Our target was a DUF4468 domain-containing protein from Leyella stercorea: MKKVLMFMAIMIAVVVQAKAQTDFTGFTISADGHYRATDGKDYIIYPFKGKSAKEIYSLICSNVSKVYNSPQSVMSTVENASVAIHAFADDILYQKSYLGIKFFYEGTYNLLIEIKDGRVKINAPSFGMQTGQSETINRTKTAENILSDFFDKKGRLKGNRVIWKPYAEQRINGIYKTLLGLDNTKDANNDW

We started from this 63-residue minibinder: DIENEKGKLKILGETEDGDIVRYKAKLIYKGIVYPMSMETPKMNMSEEERKELLLNAVIPLLD

Structure prediction before any mutation:
């Protein structure tokens, strides 16, 4: 009897504590071919309560090495003010056929985190795909056109894009989470 | 390389890893070049048949 009430109180407290953490909602791919925050802006302000710009900058720079083997080759910084990433991935997009054949698309991407005391401005990511000319068609397609092509003319997600869109979002948002230290909670990593 | 009426797949490299074959390629479709890689199970078919299957499998994903 008291044991069950205590377990319920502990579970409620854990849930309340998890809900009190600010979630990084991330960016989604919009029909205009851009990553956008849930409010339609091209950035997210994320709090780092009680942390100075110097502390936040140091955290982000240290986390760059968790994602990249050669941080200096991808990172550009203004000390205590910003961290920019310009990097290549051989799997920026992913699709799987009904036969289990996996397709991975190569591309570059750009991330930018701006830092102030107590907060960061996380800019909407961009990506590029190296395109070329074919012998029969002389055309260049931008990353915006590739992403906007996920949607039909009525702004509805095309059925053959239902895997692409969440993968591309999770791929980029996951990098931001790692850089900001958001994919490691204290409780999730305490049994280390 | 392999081609059909909708597109062309330029194979740049091929490796085997157990029962997986990996390709590095460029897909040319509707005038756009997609740099990509592909993983497929090793199948009882010729290399030409496998590459044709890859091309036919990827094009519907882009439509």
């Amino acid at each position: 009897m008291k044991k069950v009430l205590m377990f319920m109180a502990i579970m409620i407290a854990v849930v309340v504590q998890a809900k009190a953490q600010t979630d990084f909602t991330g960016f989604t791919i919009s029909a205009d071919g851009h990553y956008r925050a849930t409010d339609g802006k091209d950035y997210i302000i994320y709090p780092f309560k009680g942390k100075s710009a110097k502390e936040i900058y140091s955290l982000i720079c240290s986390n760059v090495s968790k994602v990249y083997n050669s941080p200096q080759s991808v990172m550009s910084t203004v000390e205590n003010a910003s961290v920019a990433i310009h990097a290549f991935a051989d799997d920026i997009l992913y699709q799987k056929s009904y036969l289990g054949i996996k397709f991975f698309y190569e591309g570059t991407y750009n991330l930018l985190i701006e830092i102030k005391d107590g907060r960061v401005k996380i800019n909407a990511p961009s990506f590029g795909m190296q395109t070329g000319q074919s012998e029969t068609i002389n055309r260049t397609k931008t990353a915006e056109n590739i992403l906007s092509d996920f949607f039909d003319k009525k702004g509805r997600l095309k059925g053959n894009r239902v895997i692409w869109k969440p993968y591309a979002e999770q791929r980029i948002n996951g990098i931001y989470k790692t850089l900001l230290g958001l994919d490691n909670t204290k409780d999730a990593n305490n049994d280390w | 390389d392999i081609e059909n009426e909708k597109g062309k797949l330029k194979i740049l490299g091929e490796t085997e890893d157990g029962d997986i074959v990996r390709y590095k390629a460029k897909l040319i479709y509707k005038g756009i070049v997609y740099p990509m890689s592909m993983e497929t199970p090793k199948m009882n078919m010729s290399e030409e048949e496998r590459k044709e299957l890859l091309l036919n499998a990827v094009i519907p994903l882009l439509d």

At the site, the binder's fourth strand paired with the target's backbone at Lys102, Phe104 and Glu106. The binder's helix lay over target Ile101 and Phe103, with its end reaching Asn160, Arg161 and Trp164. Every complex you'll hear about was modelled, and every binding outcome is a prediction from those models.

## Variant 1: V33P+L53H

Binder Val33, on the pairing strand, rested against target Gly132, while Leu53, in the helix, touched target Leu99 and Ile101. Taken together, the predictions said, these mutations may well make binding far weaker. No reliable complex emerged. Proline could have distorted the strand, or histidine could have been too polar for its greasy neighbours.

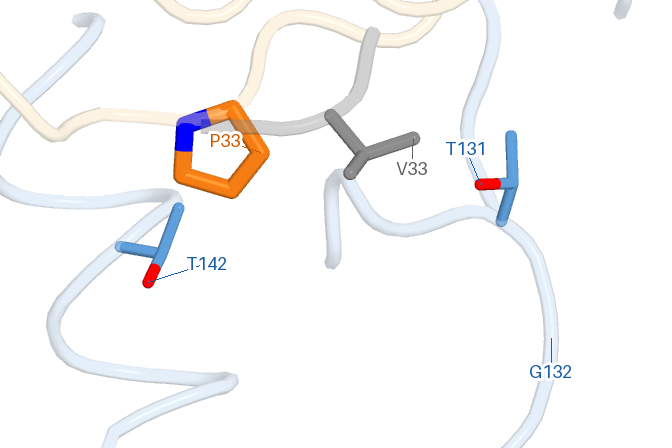
V33P near target Thr131, Gly132 and Thr142, with the old side chain gray, the new one orange and target residues blue. Each close-up shows one of several predicted models, with close polar atoms joined by dashes; some don't hold up in repeat predictions, and the text doesn't count them.

## Variant 2: D63F

Asp63, the binder's terminal residue, only brushed target Lys158, Asn160 and Arg161. Bottom line on D63F: much poorer predicted binding. The model couldn't place this binder with confidence. An acid plausibly suited those basic neighbours better than an aromatic ring, though such faint contacts hardly explained so large a drop.

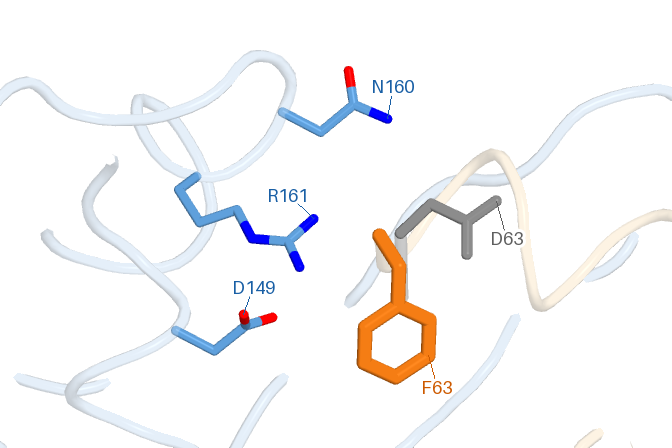
D63F with target Asp149, Asn160 and Arg161.

## Variant 3: Y34R+E39P+L61G

On the binder's strand, Tyr34 touched target Tyr105 and Met129, and Glu39 paired with the backbone of Lys102 while leaning on Phe104. Helical Leu61 met target Gln95, Phe103 and Arg161. When these mutations entered the parent sequence, predicted binding was greatly weakened, and no dependable pose remained. Each was a suspect: arginine replaced a packing ring, proline lacks the amide hydrogen used in strand pairing, and glycine tends to loosen helices.

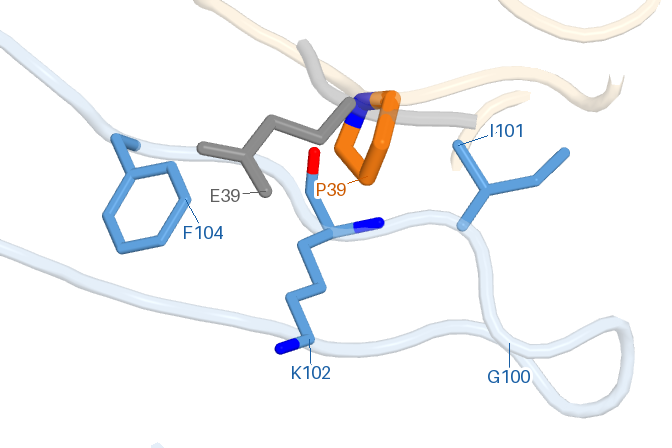
E39P, with the variant laid onto the earlier pose, beside target Gly100, Ile101, Lys102 and Phe104.

## Variant 4: S37N+E39D

Binder Ser37 and Glu39 made backbone hydrogen bonds to target Phe104 and Lys102, respectively. I'd call S37N+E39D a heavy loser for predicted binding. Again, the pose was uncertain. These look like mild changes, but asparagine and aspartate are both poor strand formers, so the paired edge may have suffered.

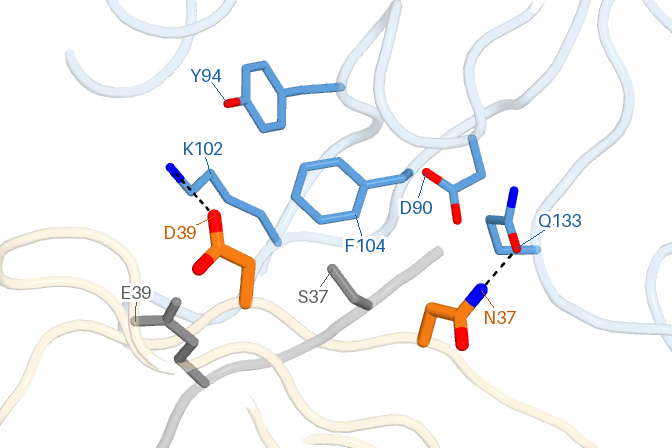
S37N+E39D with target Asp90, Tyr94, Lys102, Phe104 and Gln133.

## Variant 5: K26D+S37R+L61H

Binder Lys26, on the third strand, had no consistent partner. Ser37 paired with target Phe104, and Leu61 lay against Gln95 and Phe103, with a backbone bond to Arg161. Taken as a set, the mutations may well tighten binding, according to the model, and this became the parent sequence.

The pose shifted. Asp26 met target Thr131, and Arg37 kept the backbone pairing while adding side-chain contact with Phe104. His61 sat against target Lys96 and Phe103 and hydrogen-bonded to Tyr105 and, through backbone, Asn160. Binder Tyr34 also gained Ile146 and a hydrogen bond to Asp149. A ring that both packs and hydrogen-bonds seemed apt at position 61, but the three mutations shared the credit.

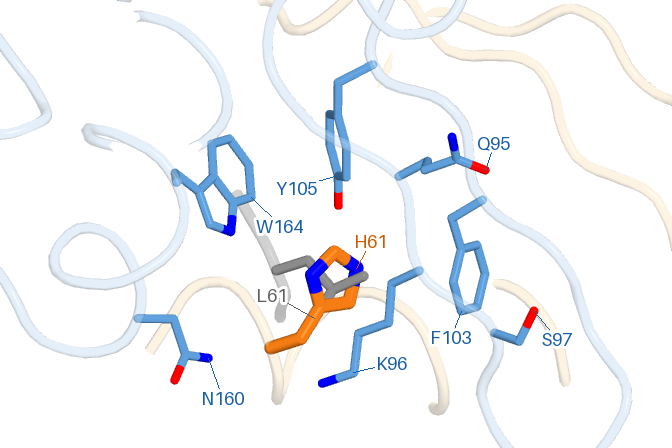
L61H among target Gln95, Lys96, Ser97, Phe103, Tyr105, Asn160 and Trp164.

## Variant 6: L62I+D63E

Binder Leu62 lay on target Trp164 and made a backbone bond to Arg161, while Asp63 grazed Gly159 and Asn160. Bottom line on L62I+D63E: far poorer modelled binding. Neither new residue held a contact, and as the binder moved, its Tyr34 lost target Ile146 and Asp149. Isoleucine branches close to the backbone, which may have unsettled the helix end.

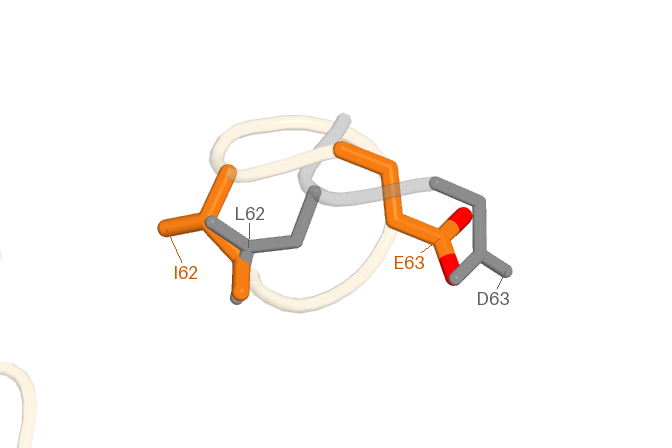
L62I+D63E, with the old binder laid onto the new pose and no target residue near enough to draw.

## Variant 7: L12Y+L62V

Binder Leu12, on the second strand, scarcely reached target Gly132, and Leu62 engaged Arg161 and Trp164. With L12Y+L62V in the parent sequence, computed binding fell sharply. Tyr12 found no steady partner. Val62 touched target Tyr105 and Trp164 but lost the Arg161 bond, and the shifted pose cost binder Tyr34 its bonds to Asp149 and Arg161. Valine branches like isoleucine, which suggested a shared problem, though neither was tested alone.

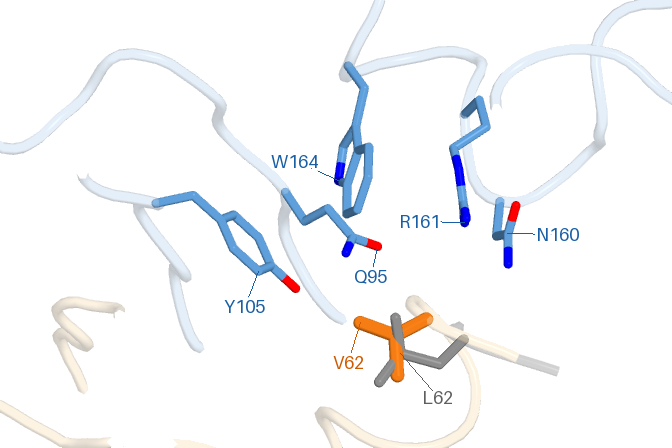
L62V, with the old binder laid onto the new pose, near target Gln95, Tyr105, Asn160, Arg161 and Trp164.

## Variant 8: M38W

Binder Met38 pointed from the pairing strand onto target Phe103. I'd call M38W a loser for predicted binding. Tryptophan kept Phe103 and added Ile101, so touching more didn't mean faring better. Its rigid double ring probably crowded this spot.

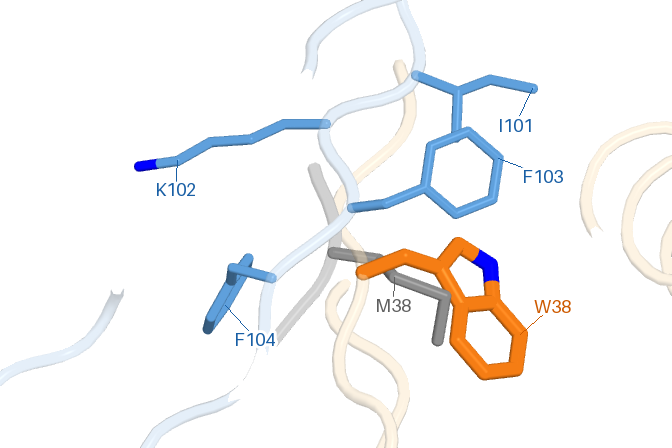
M38W with target Ile101, Lys102, Phe103 and Phe104.

## Variant 9: L12V+Y34W

Binder Leu12 just skimmed target Gly132. Tyr34 sat among target Tyr105, Ile146 and Trp164, hydrogen-bonding to Asp149 and Arg161. On the model's evidence, this variant may well bind as tightly as the parent sequence, which we kept. Val12 made no lasting contact, and Trp34 retained Ile146 and Trp164 without either hydrogen bond. Aromatic packing may therefore have mattered more here than the hydroxyl.

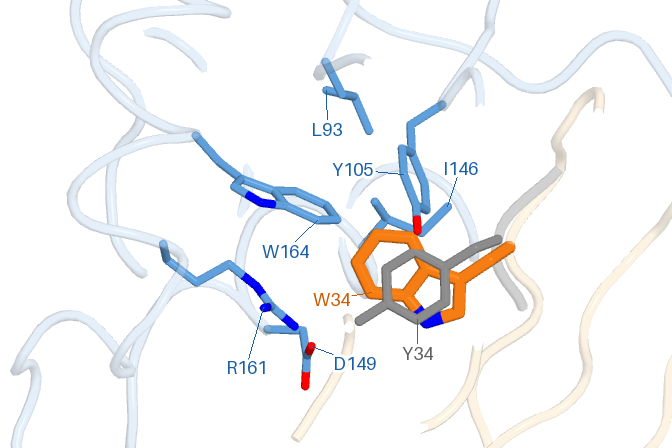
Y34W among target Leu93, Tyr105, Ile146, Asp149, Arg161 and Trp164.

## Variant 10: E39K

Binder Glu39 paired with target Lys102 and lay across Phe104. Bottom line on E39K: a steep loss of predicted binding. No convincing complex formed. Lysine can make the same backbone bonds, so this pointed to the side chain, perhaps to a positive charge placed beside Lys102.

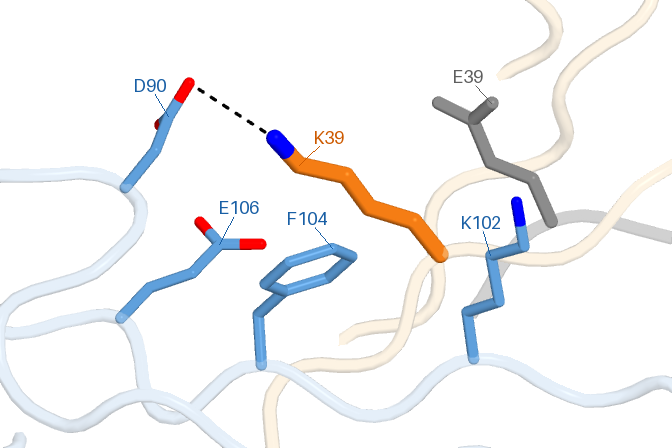
E39K with target Asp90, Lys102, Phe104 and Glu106.

## Variant 11: L12F+M38I

Binder Leu12 was at the fringe of target Gly132, and Met38 rested on Phe103. When L12F+M38I was introduced, predicted binding improved, giving us a new parent sequence. Phe12 reached target Gln133, and Ile38 stayed on Phe103. Elsewhere, binder Arg37 met target Asp90, and His61 and Asp63 gained backbone bonds to Trp164 and Asn160. Compact, strand-favoring isoleucine may have fitted where tryptophan hadn't, although Phe12 could equally have supplied the gain.

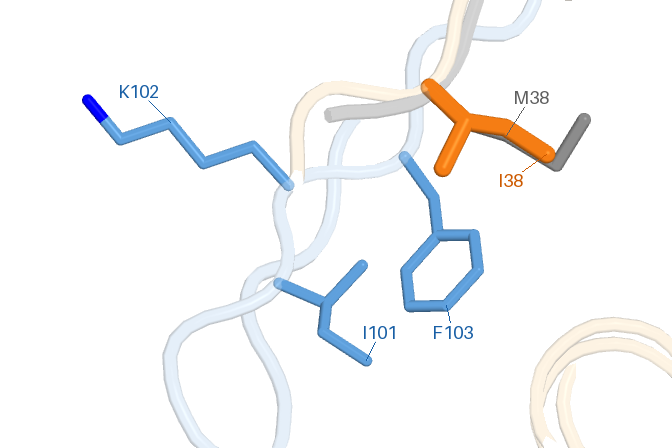
M38I with target Ile101, Lys102 and Phe103.

## Variant 12: A57W+L62V

In the binder's helix, Ala57 faced target Tyr98 and Phe103, and Leu62 lay against Arg161 and Trp164. I'd call this pair a big loser in the binding predictions. Trp57 touched Ile101 in place of the two aromatics. Val62 kept Trp164 and made a backbone bond to Arg161, but binder Pro35 lost its pairing with target Glu106. Tryptophan's bulk may have disturbed the strand, though valine remained a suspect too.

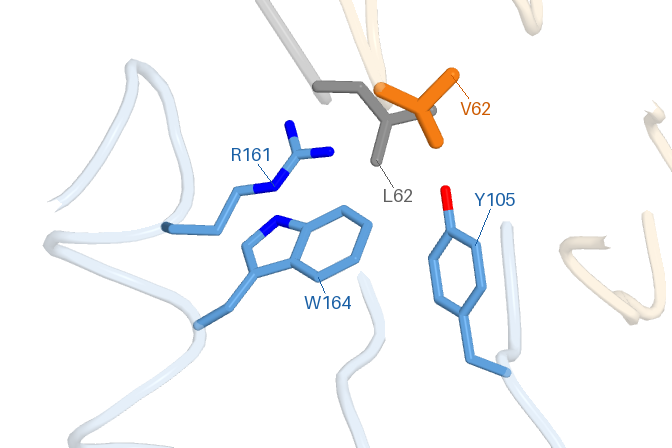
L62V with target Tyr105, Arg161 and Trp164.

## Variant 13: E39Y

Binder Glu39 still held target Lys102 by the backbone and Phe104 by the side chain. Taken alone, E39Y may well bind far less tightly than the parent sequence, the model suggested. Tyrosine preserved both contacts, yet the pose moved, and binder Ile32 and Tyr34 lost target Asp149. Those local contacts didn't explain the drop. With proline, aspartate and lysine also appearing in much weaker predictions, I suspected that glutamate's reach and charge both counted.

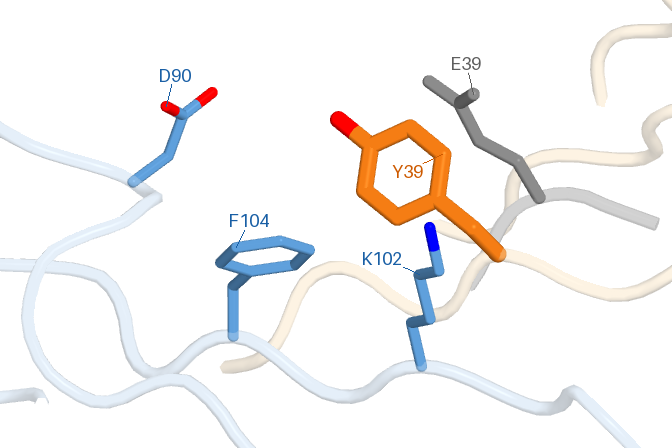
E39Y with target Asp90, Lys102 and Phe104.

## Variant 14: A57L

Binder Ala57 offered only a methyl group to target Tyr98 and Phe103. Bottom line on A57L: improved predicted binding, so it was carried forward. Leucine kept both partners, and binder Pro41 gained contact with target Ile101. Leucine suits helices, and it probably filled the space by those rings better than alanine, without tryptophan's bulk.

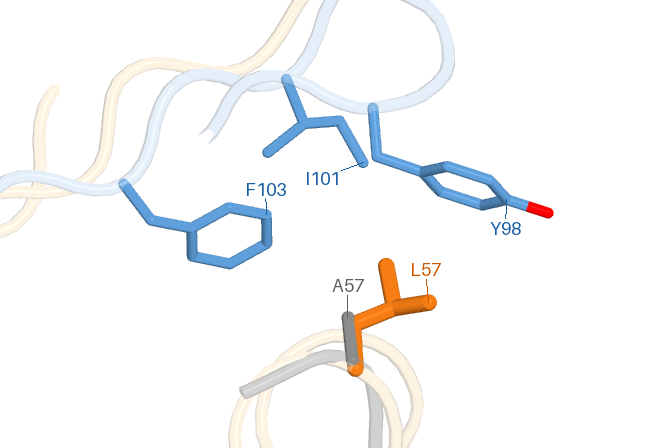
A57L with target Tyr98, Ile101 and Phe103.

## Variant 15: P35Q

Binder Pro35 paired with the backbone of target Glu106 and touched Met129. When P35Q was introduced, expected binding was essentially unchanged, and the parent sequence stood. Glutamine kept those contacts, reached Gln130 and Gln133, and hydrogen-bonded to the Gln130 backbone. However, binder Lys24 lost its own bond to Gln130, and Pro41 left Ile101, so gains and losses may have cancelled.

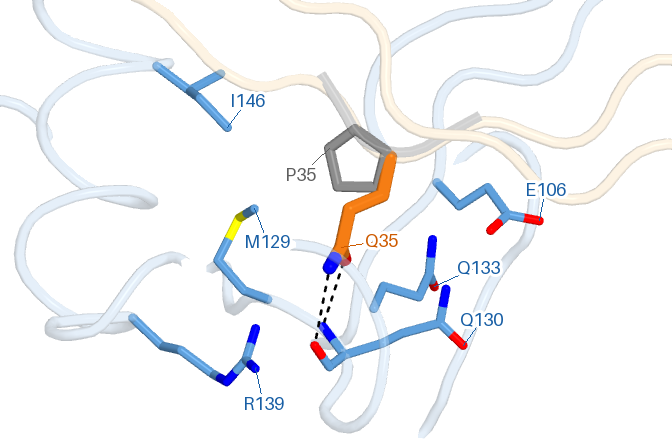
P35Q with target Glu106, Met129, Gln130, Gln133, Arg139 and Ile146.

## What this target wants

The best design was variant 14, carrying L12F+K26D+S37R+M38I+A57L+L61H: DIENEKGKLKIFGETEDGDIVRYKADLIYKGIVYPMRIETPKMNMSEEERKELLLNLVIPHLD

It had a confidently modelled interface and was predicted to bind far better than the starting design.

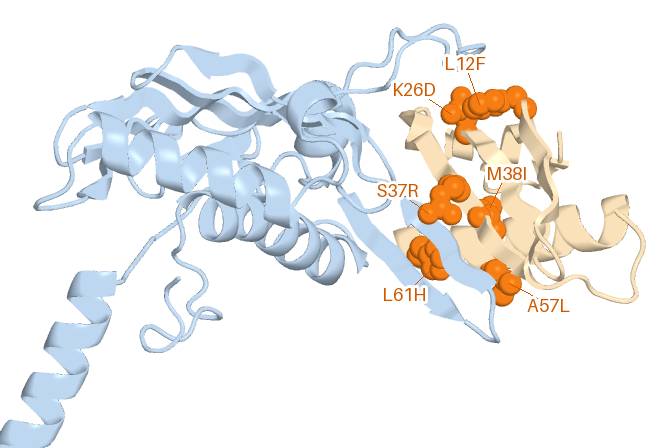
The final complex, with the target pale blue, the binder pale orange and side chains changed from the start as orange spheres.

The predictions favored an intact strand pairing binder positions 35, 37 and 39 with target Glu106, Phe104 and Lys102. Along it, they favored glutamate at 39, a compact hydrophobe at 38 and an aromatic at 34, against target Ile146 and Trp164. Arg37 formed a salt bridge with target Asp90, though its benefit was never isolated. Position 35 accepted proline or glutamine.

In the binder's helix, they favored medium-sized hydrophobes around target Phe103, with Leu57 the best-supported gain. His61 packed there while bonding to target Tyr105, and Leu62 and Asp63 held the region of Asn160, Arg161 and Trp164.

The predictions argued most directly against tryptophan at 38, lysine or tyrosine at 39 and phenylalanine at 63. From combined mutations only, they also cautioned against new prolines or other poor strand formers in the paired strand, tryptophan at 57, and isoleucine or valine at 62.